# Antibody variants against a Polyporaceae reverse transcriptase zinc-binding domain-containing protein

The target was a reverse transcriptase zinc-binding domain-containing protein from Polyporaceae.

Target sequence: MAEVDSSMPSKEFDALLEGIPRRHANLLVQFRTNHVPLQSYLHRFGRAPDATCPTCLQEPETVAHYLFACPTYSLHRAIHFRTLCFSGRTLRTLLNSRDALRPLFAYINTTGRLRTVFGTLPDPCPDDDDTV

Starting antibody Fv, numbered sequentially along each chain: VH: QVQLVQSGAEVKKPGSSVKVSCKASGYTITNYSMHWVRQAPGQGLEWMGIITPSTGKTYYNQRFKGRVTITADESTSTAYMELSSLRSEDTAVYYCARLPTYTDNKSYWGQGTLVTVSS VL: DIVMTQTPLSLSVTPGQPASISCRSSQSLEDGFGNSRLHWYLQKPGQSPQLLIYKGSNRASGVPDRFSGSGSGTDFTLKISRVEAEDVGVYYCMQDFEREYTFGQGTKLEIK

Backbone model:
């Protein structure tokens, strides 16, 4: 089964995972390995009748569709990914950069798309708030 | 290769309904969503709604909510748009179309179906 | 609802001369990744619409390179470097930033 993000060596990804709670780490692994239960995944494994995105209806709900394309969530991306630089707004940066952690999980939480599977995920970087 | 062929022109009275068909060939209809767009005479394009043929799920322009029903029949590779409670303002050419998505940059349109609503 | 406003609504051009059509949206069409959710269509007389430009600046297959799209945010432009007789028709911008797609009112291009 093809990985969604094959550009990052496993050592670097493992280091990112060590600094965050287990629930967040598990979800990142599912995104990277194309095992997040979006519609394309569910269809591939016989759990849904087709791969088409259930909210926008336009095309298969792949990881790339959910993170970059789905018009149902265009405003969510515009709000939460505003602080990421343009050249760094790739699958690689969203899944492998510590700076993308809070924006990514805010996106996941506010879209609500994965709530029935993962619930609401708390701030992945709680220690960073001690400087407020 | 990819073709969308629509049913012929119709003349309807106010208060009735019309059902326009769109037969797809050159691709598998359940692999792509289908849109409906209309154009009143001398006017611009107005998006009406979308269907995912494999599931029958639809989403409609709220202007038409309650009056438009879009369906698809996989076995005949045909999509349908039904507009009820017709008014003279519904006189238009109605198109089915496969529109671009984030990952698919192709666009295919039916030839259009003129629906005339007159008393 | 995203309102799409085109200017001009009508344009008469001598063959061989350039043409420029503007499209303005009521809100940004940028999805946060530098992709403009804005597309251009041409409807030739008596024909169905055909895609010219997708995602702000990309020419669709088979579209001549005299057509170009530019702009970002709320302001987009379609340019024809040298208008030819076959370019006659109505040009529409369209947004798919939201699930309810909207078109501009159209710009009719005529030959002088």
């Amino acid at each position: 089964m093809a990985e969604v993000d094959s550009s990052m060596p496993s050592k670097e990804f493992d280091a990112l995972l060590e600094g965050i709670p287990r629930r967040h780490a598990n979800l990142l692994v599912q995104f990277r390995t194309n095992h997040v239960p979006l519609q394309s995944y569910l269809h591939r494994f016989g759990r849904a009748p087709d791969a088409t995105c259930p909210t926008c209806l336009q095309e298969p709900e792949t990881v790339a569709h959910y993170l970059f394309a789905c018009p149902t969530y265009s405003l969510h991306r515009a709000i939460h990914f505003r602080t990421l630089c343009f050249s760094g707004r790739t699958l690689r940066t969203l899944l492998n950069s510590r700076d993308a952690l809070r924006p990514l999980f805010a996106y996941i939480n506010t879209t609500g798309r994965l709530r029935t599977v993962f619930g609401t995920l708390p701030d992945p970087c709680p220690d960073d708030d001690d400087t407020v | 290769q990819v073709q969308l062929v629509q049913s012929g022109a119709e003349v309807k009275k106010p208060g009735s309904s019309v059902k326009v068909s769109c037969k797809a060939s050159g691709y598998t209809i359940t692999n792509y969503s289908m849109h409906w767009v209309r154009q009143a005479p001398g006017q611009g394009l107005e998006w009406m709604g979308i269907i995912t043929p494999s599931t029958g799920k639809t989403y409609y322009n709220q202007r038409f909510k309650g009056r438009v029903t879009i369906t698809a029949d996989e076995s005949t590779s045909t999509a349908y748009m039904e507009l009820s409670s017709l008014r003279s303002e519904d006189t238009a050419v109605y198109y089915c179309a496969r529109l671009p998505t984030y990952t698919d940059n192709k666009s295919y349109w039916g030839q259009g179906t003129l629906v005339t609503v007159s008393s | 609802d995203i309102v799409m406003t085109q200017t001009p609504l009508s344009l008469s051009v001598t063959p061989g001369q350039p043409a420029s059509i503007s499209c303005r949206s009521s809100q940004s069409l940028e999805d946060g990744f530098g992709n403009s959710r804005l597309h251009w269509y041409l409807q030739k007389p008596g024909q169905s619409p055909q895609l010219l430009i997708y995602k702000g600046s990309n020419r669709a297959s088979g579209v001549p390179d005299r057509f170009s799209g530019s702009g970002s945010g709320t302001d987009f432009t379609l340019k024809i470097s040298r208008v030819e007789a076959e370019d006659v028709g109505v040009y529409y911008c369209m947004q798919d930033f939201e699930r309810e797609y909207t078109f501009g009112q159209g710009t009719k291009l005529e030959i002088k």

All structures and changes in binding described here came from prediction, and none was measured.

## Heavy-chain loops facing target D50 to E59

It seemed that heavy-chain T52N, in CDR-H2, left predicted affinity higher than at the start, and the edit was carried forward. Like threonine, asparagine lay against target T52, but it exchanged a hydrogen bond to the target L57 backbone for one to target D50. Its amide may have been a good partner for that acidic residue.

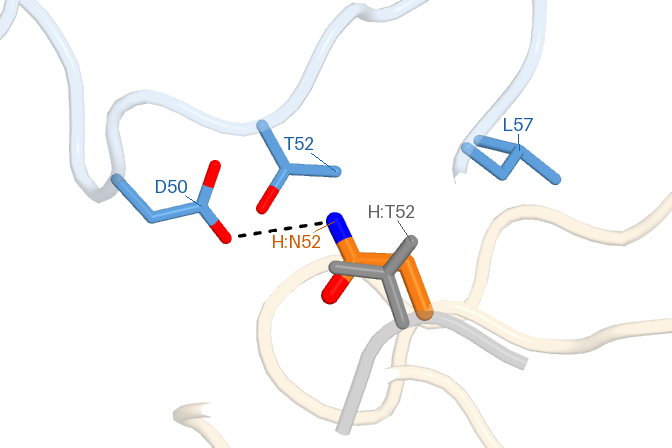
Heavy-chain T52N beside target D50, T52 and L57, with the old side chain in gray, the new in orange and target residues in blue. Each close-up shows one of several predicted models, with close polar atoms joined by dashes; the description keeps to bonds found in a majority of the models.

Heavy-chain T101E, in CDR-H3, seemed to hurt predicted binding severely and was dropped. Threonine had rested against target Q58 and E59, whereas the glutamate design could not be placed reliably. Repulsion from target E59 was a plausible but unconfirmed cause.

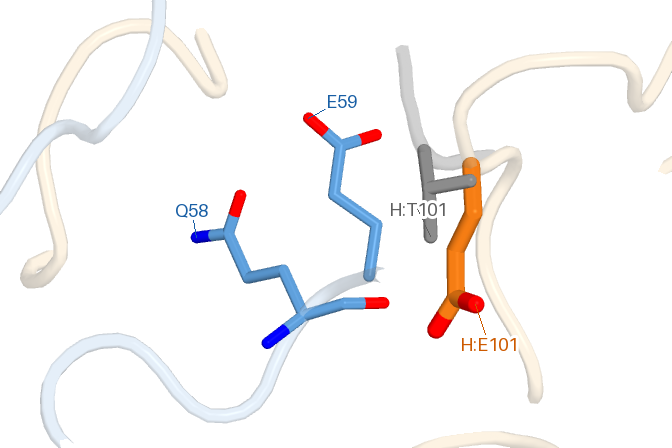
Heavy-chain T101E, laid onto the earlier design's pose, with target Q58 and E59.

## The light-chain side of the interface

With light-chain R99H, in CDR-L3, the complex was expected to be far less stable, so arginine stayed. It had hydrogen-bonded to the target T55 backbone and lain along target C56, P71 and T72. The histidine design gave no dependable binding geometry, perhaps because a shorter, mostly neutral ring could not span the same surface.

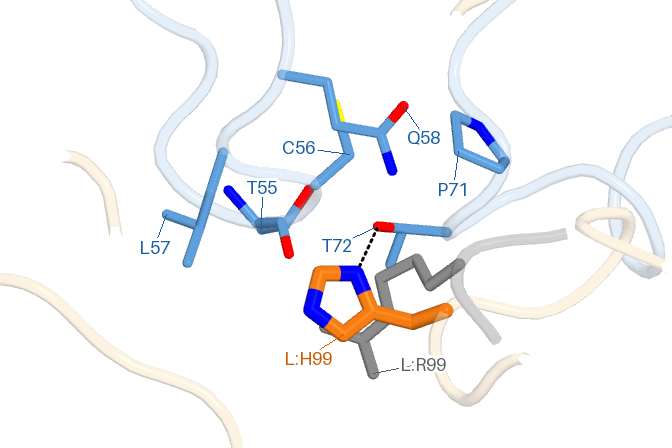
Light-chain R99H among target T55 to Q58, P71 and T72.

The light-chain G32L variant, edited in CDR-L1, roughly kept its predicted affinity and was not adopted. Glycine had only grazed target R89, while leucine reached target F81. The new hydrophobic contact brought no evident net benefit.

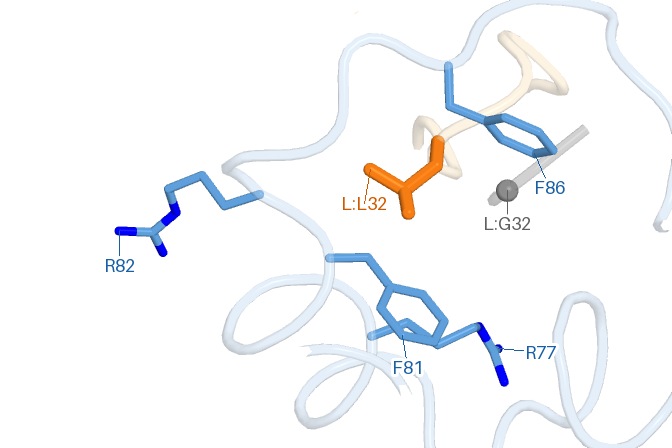
Light-chain G32L near target R77, F81, R82 and F86, with the old binder laid onto the new pose.

Carrying light-chain F33L, the modelled complex appeared far more stable than the best design so far, and the edit was kept. Phenylalanine had contacted target F68, whereas leucine met the helical target residues A64, F68 and A69. A smaller, branched side chain probably fitted this nonpolar patch more closely.

The changes extended beyond that position. Light-chain D31 reached target A69, light-chain R37 formed a salt bridge with target E59, and heavy-chain K57 met target P54, although light-chain F97 lost its backbone hydrogen bond to target S74.

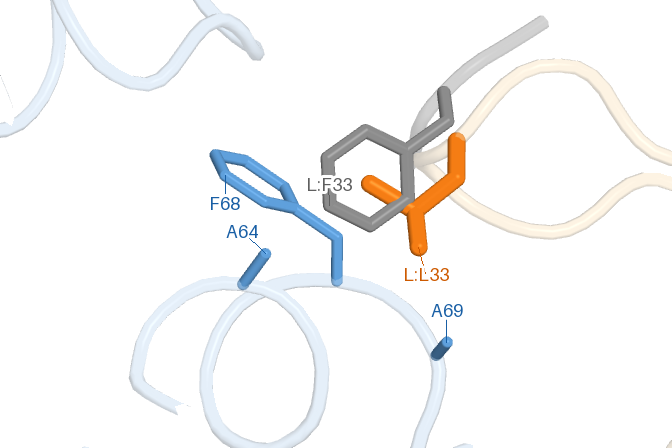
Light-chain F33L with target A64, F68 and A69.

Light-chain E98T, in CDR-L3, produced tighter computed binding than the best design so far and was also retained. Both residues only brushed target P71 and S74, but the backbone of neighbouring light-chain F97 regained its hydrogen bond to target S74. The benefit may therefore have been indirect, arising from loop shape or the removal of a charge.

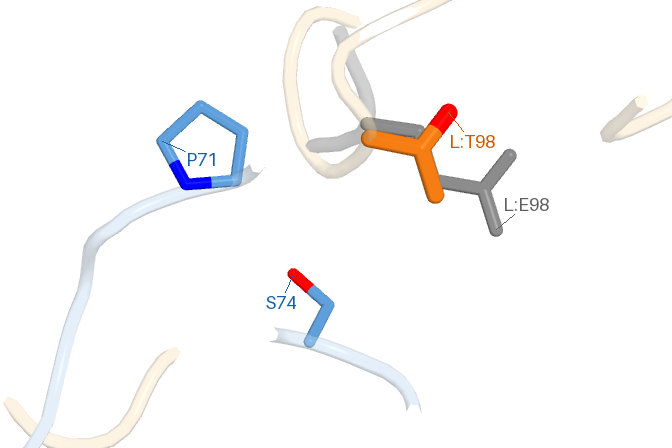
Light-chain E98T beside target P71 and S74.

## CDR-H3 and the light-chain loops

Heavy-chain Y102L, in CDR-H3, seemed to leave predicted affinity about where it was, and tyrosine stayed. Leucine preserved the backbone hydrogen bond and packing with target E59 but gave up tyrosine's packing and hydrogen bond with target H65. A new contact between heavy-chain T101 and target Q58 may have offset the loss.

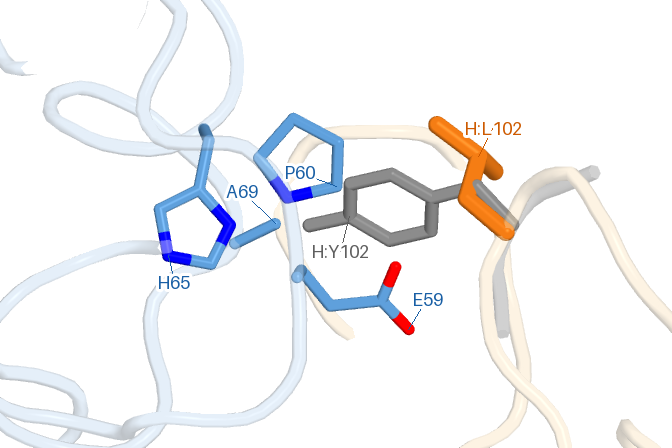
Heavy-chain Y102L with target E59, P60, H65 and A69.

Light-chain G32N seemed to hurt modelled binding and was set aside. Glycine now shared a backbone-to-backbone hydrogen bond with target F68, whereas asparagine bonded to the target G88 backbone. Light-chain D31 and L33 both lost contact with target A69, suggesting that the amide drew CDR-L1 out of position. Heavy-chain Y102 also stopped packing against target E59, although heavy-chain T101 and T103 gained contacts in that region.

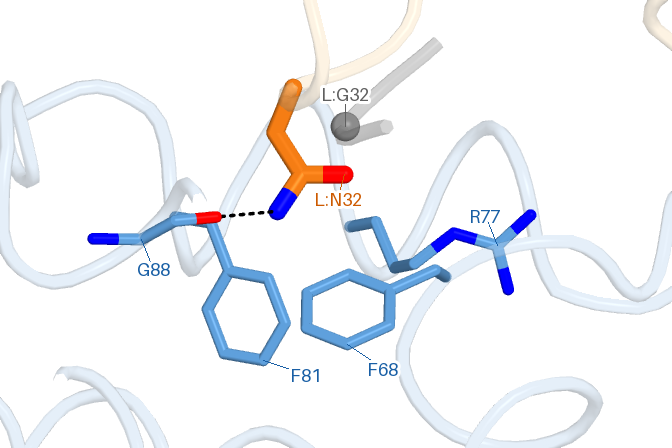
Light-chain G32N near target F68, R77, F81 and G88, with the old binder laid onto the new pose.

With heavy-chain P100V, the complex was predicted to be about as stable as before, and the edit was not kept. Proline and valine both hydrogen-bonded to target Q58 through their backbone, an interaction that apparently did not need the proline ring.

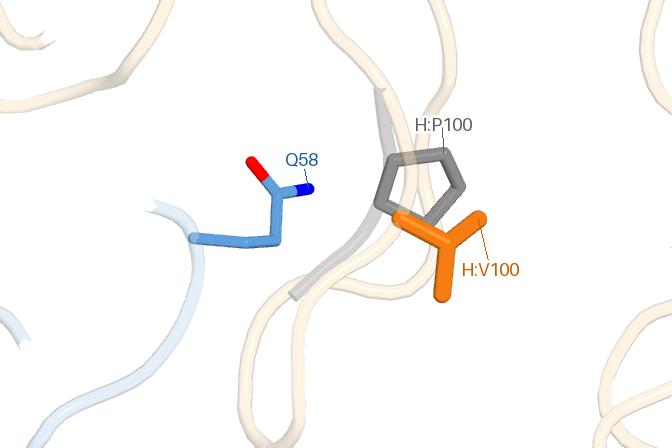
Heavy-chain P100V beside target Q58.

The heavy-chain P100S variant also roughly kept its computed affinity, and proline remained. The backbone bond to target Q58 persisted, while light-chain L33 gained contact with target A64 and heavy-chain N52 lost contact with target T52. Tolerance of cyclic, branched and small polar residues suggested that this position worked mainly through its backbone.

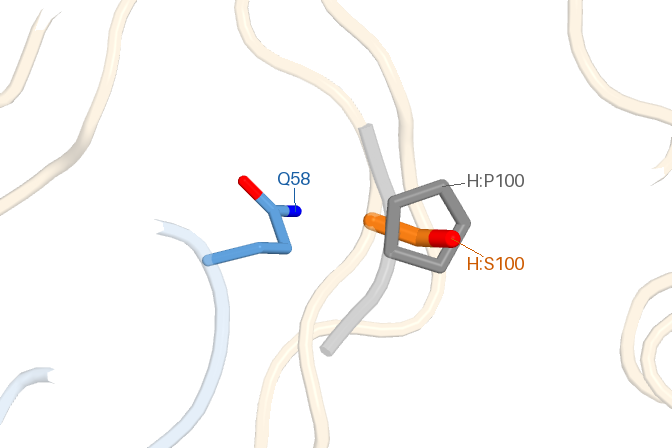
Heavy-chain P100S beside target Q58.

Carrying light-chain T98S, the modelled complex appeared less stable than the best design so far, so threonine stayed. Serine kept the faint contact with target P71 but lost that with target S74. Such marginal contacts explained little, though threonine's advantage over both serine and glutamate hinted that its β-branch steadied CDR-L3.

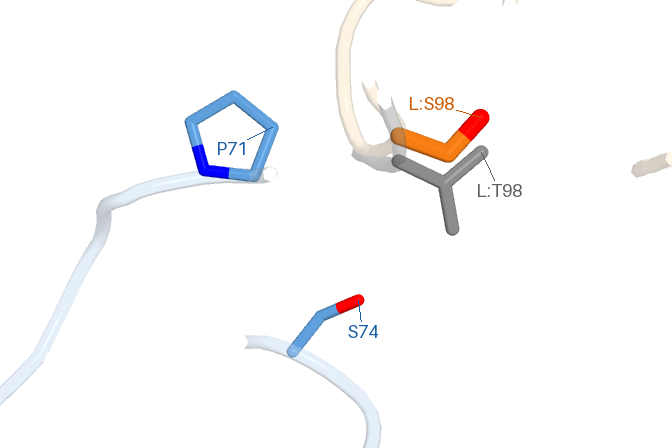
Light-chain T98S with target P71 and S74.

## The target loop from T55 to Q58

Heavy-chain I50Y, in CDR-H2, produced much looser predicted binding than the best design so far and was rejected. Isoleucine had sat against target L57 and Q58, and no trustworthy arrangement emerged with tyrosine. The aromatic ring may have been too large for the space beside this loop.

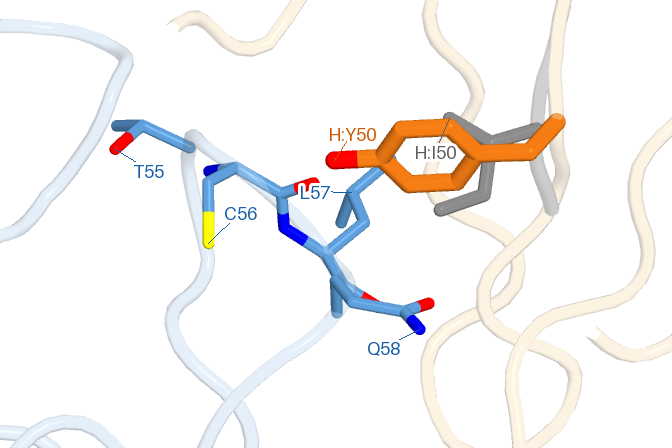
Heavy-chain I50Y, laid onto the earlier design's pose, with target T55 to Q58.

It seemed that light-chain R99G left predicted affinity far lower, and arginine was retained. The hydrogen bond to the target T55 backbone and the packing against target C56 and T72 gave way to a glancing contact with target P71. Among other shifts, heavy-chain Y102 lost its backbone bond to target E59, while light-chain K55 gained a salt bridge to that residue. The gains apparently could not replace the missing side chain.

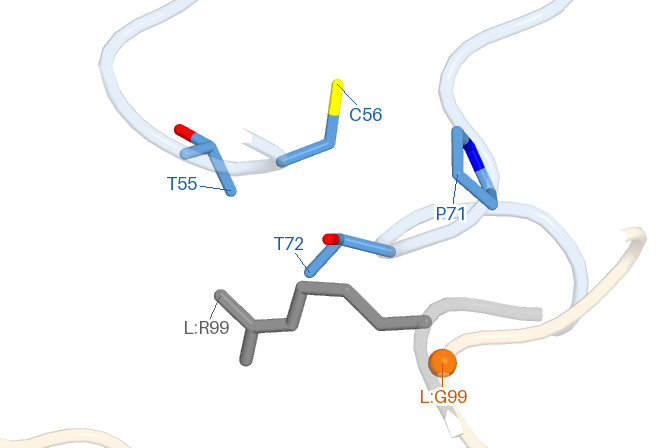
Light-chain R99G with target T55, C56, P71 and T72.

## Light-chain contacts around target F68 and T72

Light-chain G32D seemed to hurt computed binding greatly and was discarded. Aspartate kept the backbone bond to target F68 and added packing against it, and heavy-chain T101 met target Q58 and E59, but light-chain D31 lost target A69. These contacts did not readily explain so large a loss. Since leucine had been tolerated in an earlier design, the cost of aspartate and asparagine may have come more from polarity than from size.

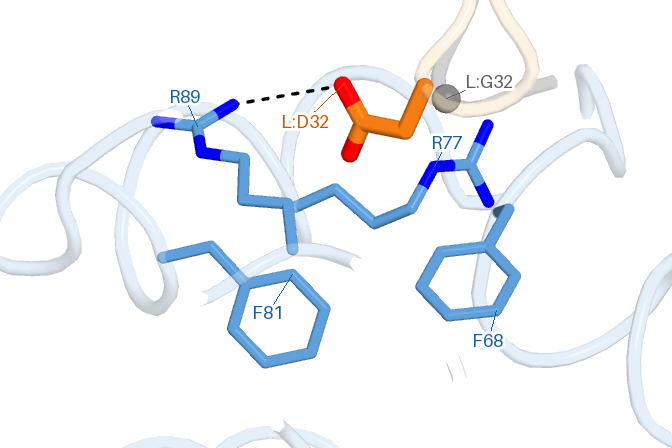
Light-chain G32D near target F68, R77, F81 and R89.

With light-chain D31F, the complex was expected to be far less stable, and aspartate stayed. Phenylalanine traded the contact with target A69 for target F68 and R77. Meanwhile, light-chain G32 lost its backbone bond to target F68, light-chain L33 left target A69, and heavy-chain contacts around target Q58 and E59 rearranged. The bulky ring probably unseated CDR-L1.

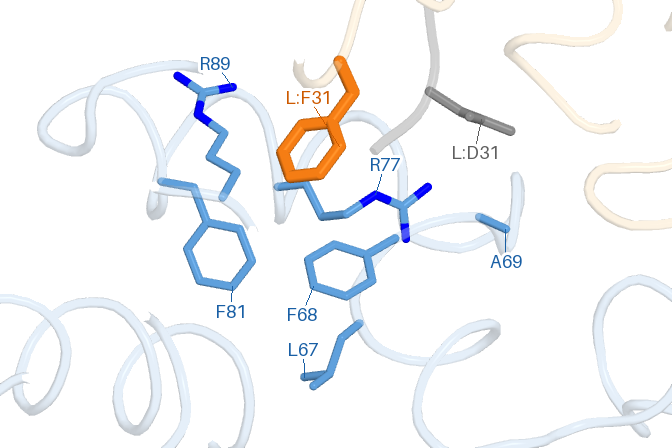
Light-chain D31F among target L67, F68, A69, R77, F81 and R89.

The light-chain R99F variant lost much of its predicted affinity and was not carried forward. Phenylalanine still lay against target C56 and T72 but could not hydrogen-bond to the target T55 backbone. Among other changes, light-chain D96 came close to the like-charged target E59, and light-chain T98 bonded to the target P71 backbone. Alongside histidine and glycine, this result suggested that the site needed both arginine's reach and its charged, hydrogen-donating tip.

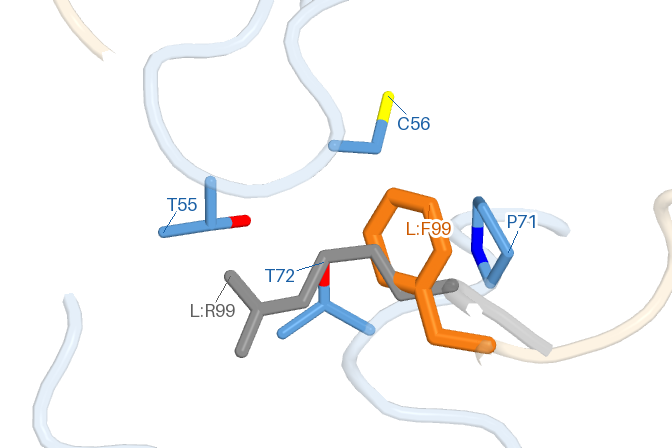
Light-chain R99F with target T55, C56, P71 and T72.

## The interface as a whole

The best design overall combined heavy-chain T52N with light-chain F33L and E98T. It was predicted to bind far better than the start, with a confidently modelled interface.

Final sequence: VH: QVQLVQSGAEVKKPGSSVKVSCKASGYTITNYSMHWVRQAPGQGLEWMGIINPSTGKTYYNQRFKGRVTITADESTSTAYMELSSLRSEDTAVYYCARLPTYTDNKSYWGQGTLVTVSS VL: DIVMTQTPLSLSVTPGQPASISCRSSQSLEDGLGNSRLHWYLQKPGQSPQLLIYKGSNRASGVPDRFSGSGSGTDFTLKISRVEAEDVGVYYCMQDFTREYTFGQGTKLEIK

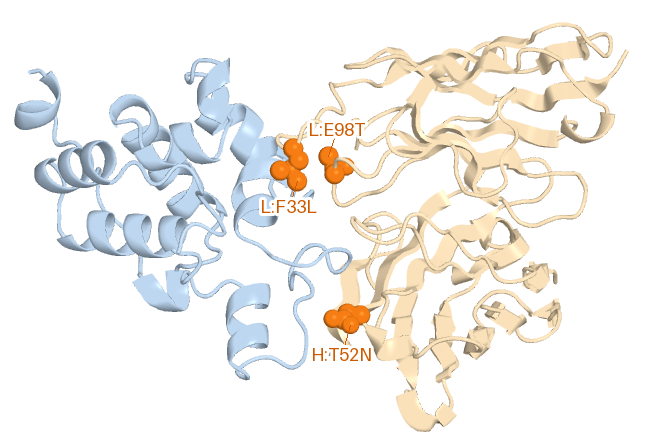
The final complex, with the target in pale blue, the binder in pale orange and side chains that differ from the start as orange spheres.

On the heavy chain, the predictions favored asparagine at 52 to pair with target D50, isoleucine at 50 against target L57 and Q58, and a small, neutral threonine at 101. Heavy-chain positions 100 and 102 held target Q58 and E59 through backbone bonds and tolerated the replacements tried.

On the light chain, they favored arginine at 99 to reach the target T55 backbone, threonine at 98, and an aliphatic leucine at 33 against target F68 and A69, supported by aspartate at 31 and glycine at 32. They argued against bulky aromatics at heavy-chain 50 and light-chain 31, an acidic residue at heavy-chain 101, polar or acidic side chains at light-chain 32, and every tested replacement of light-chain R99.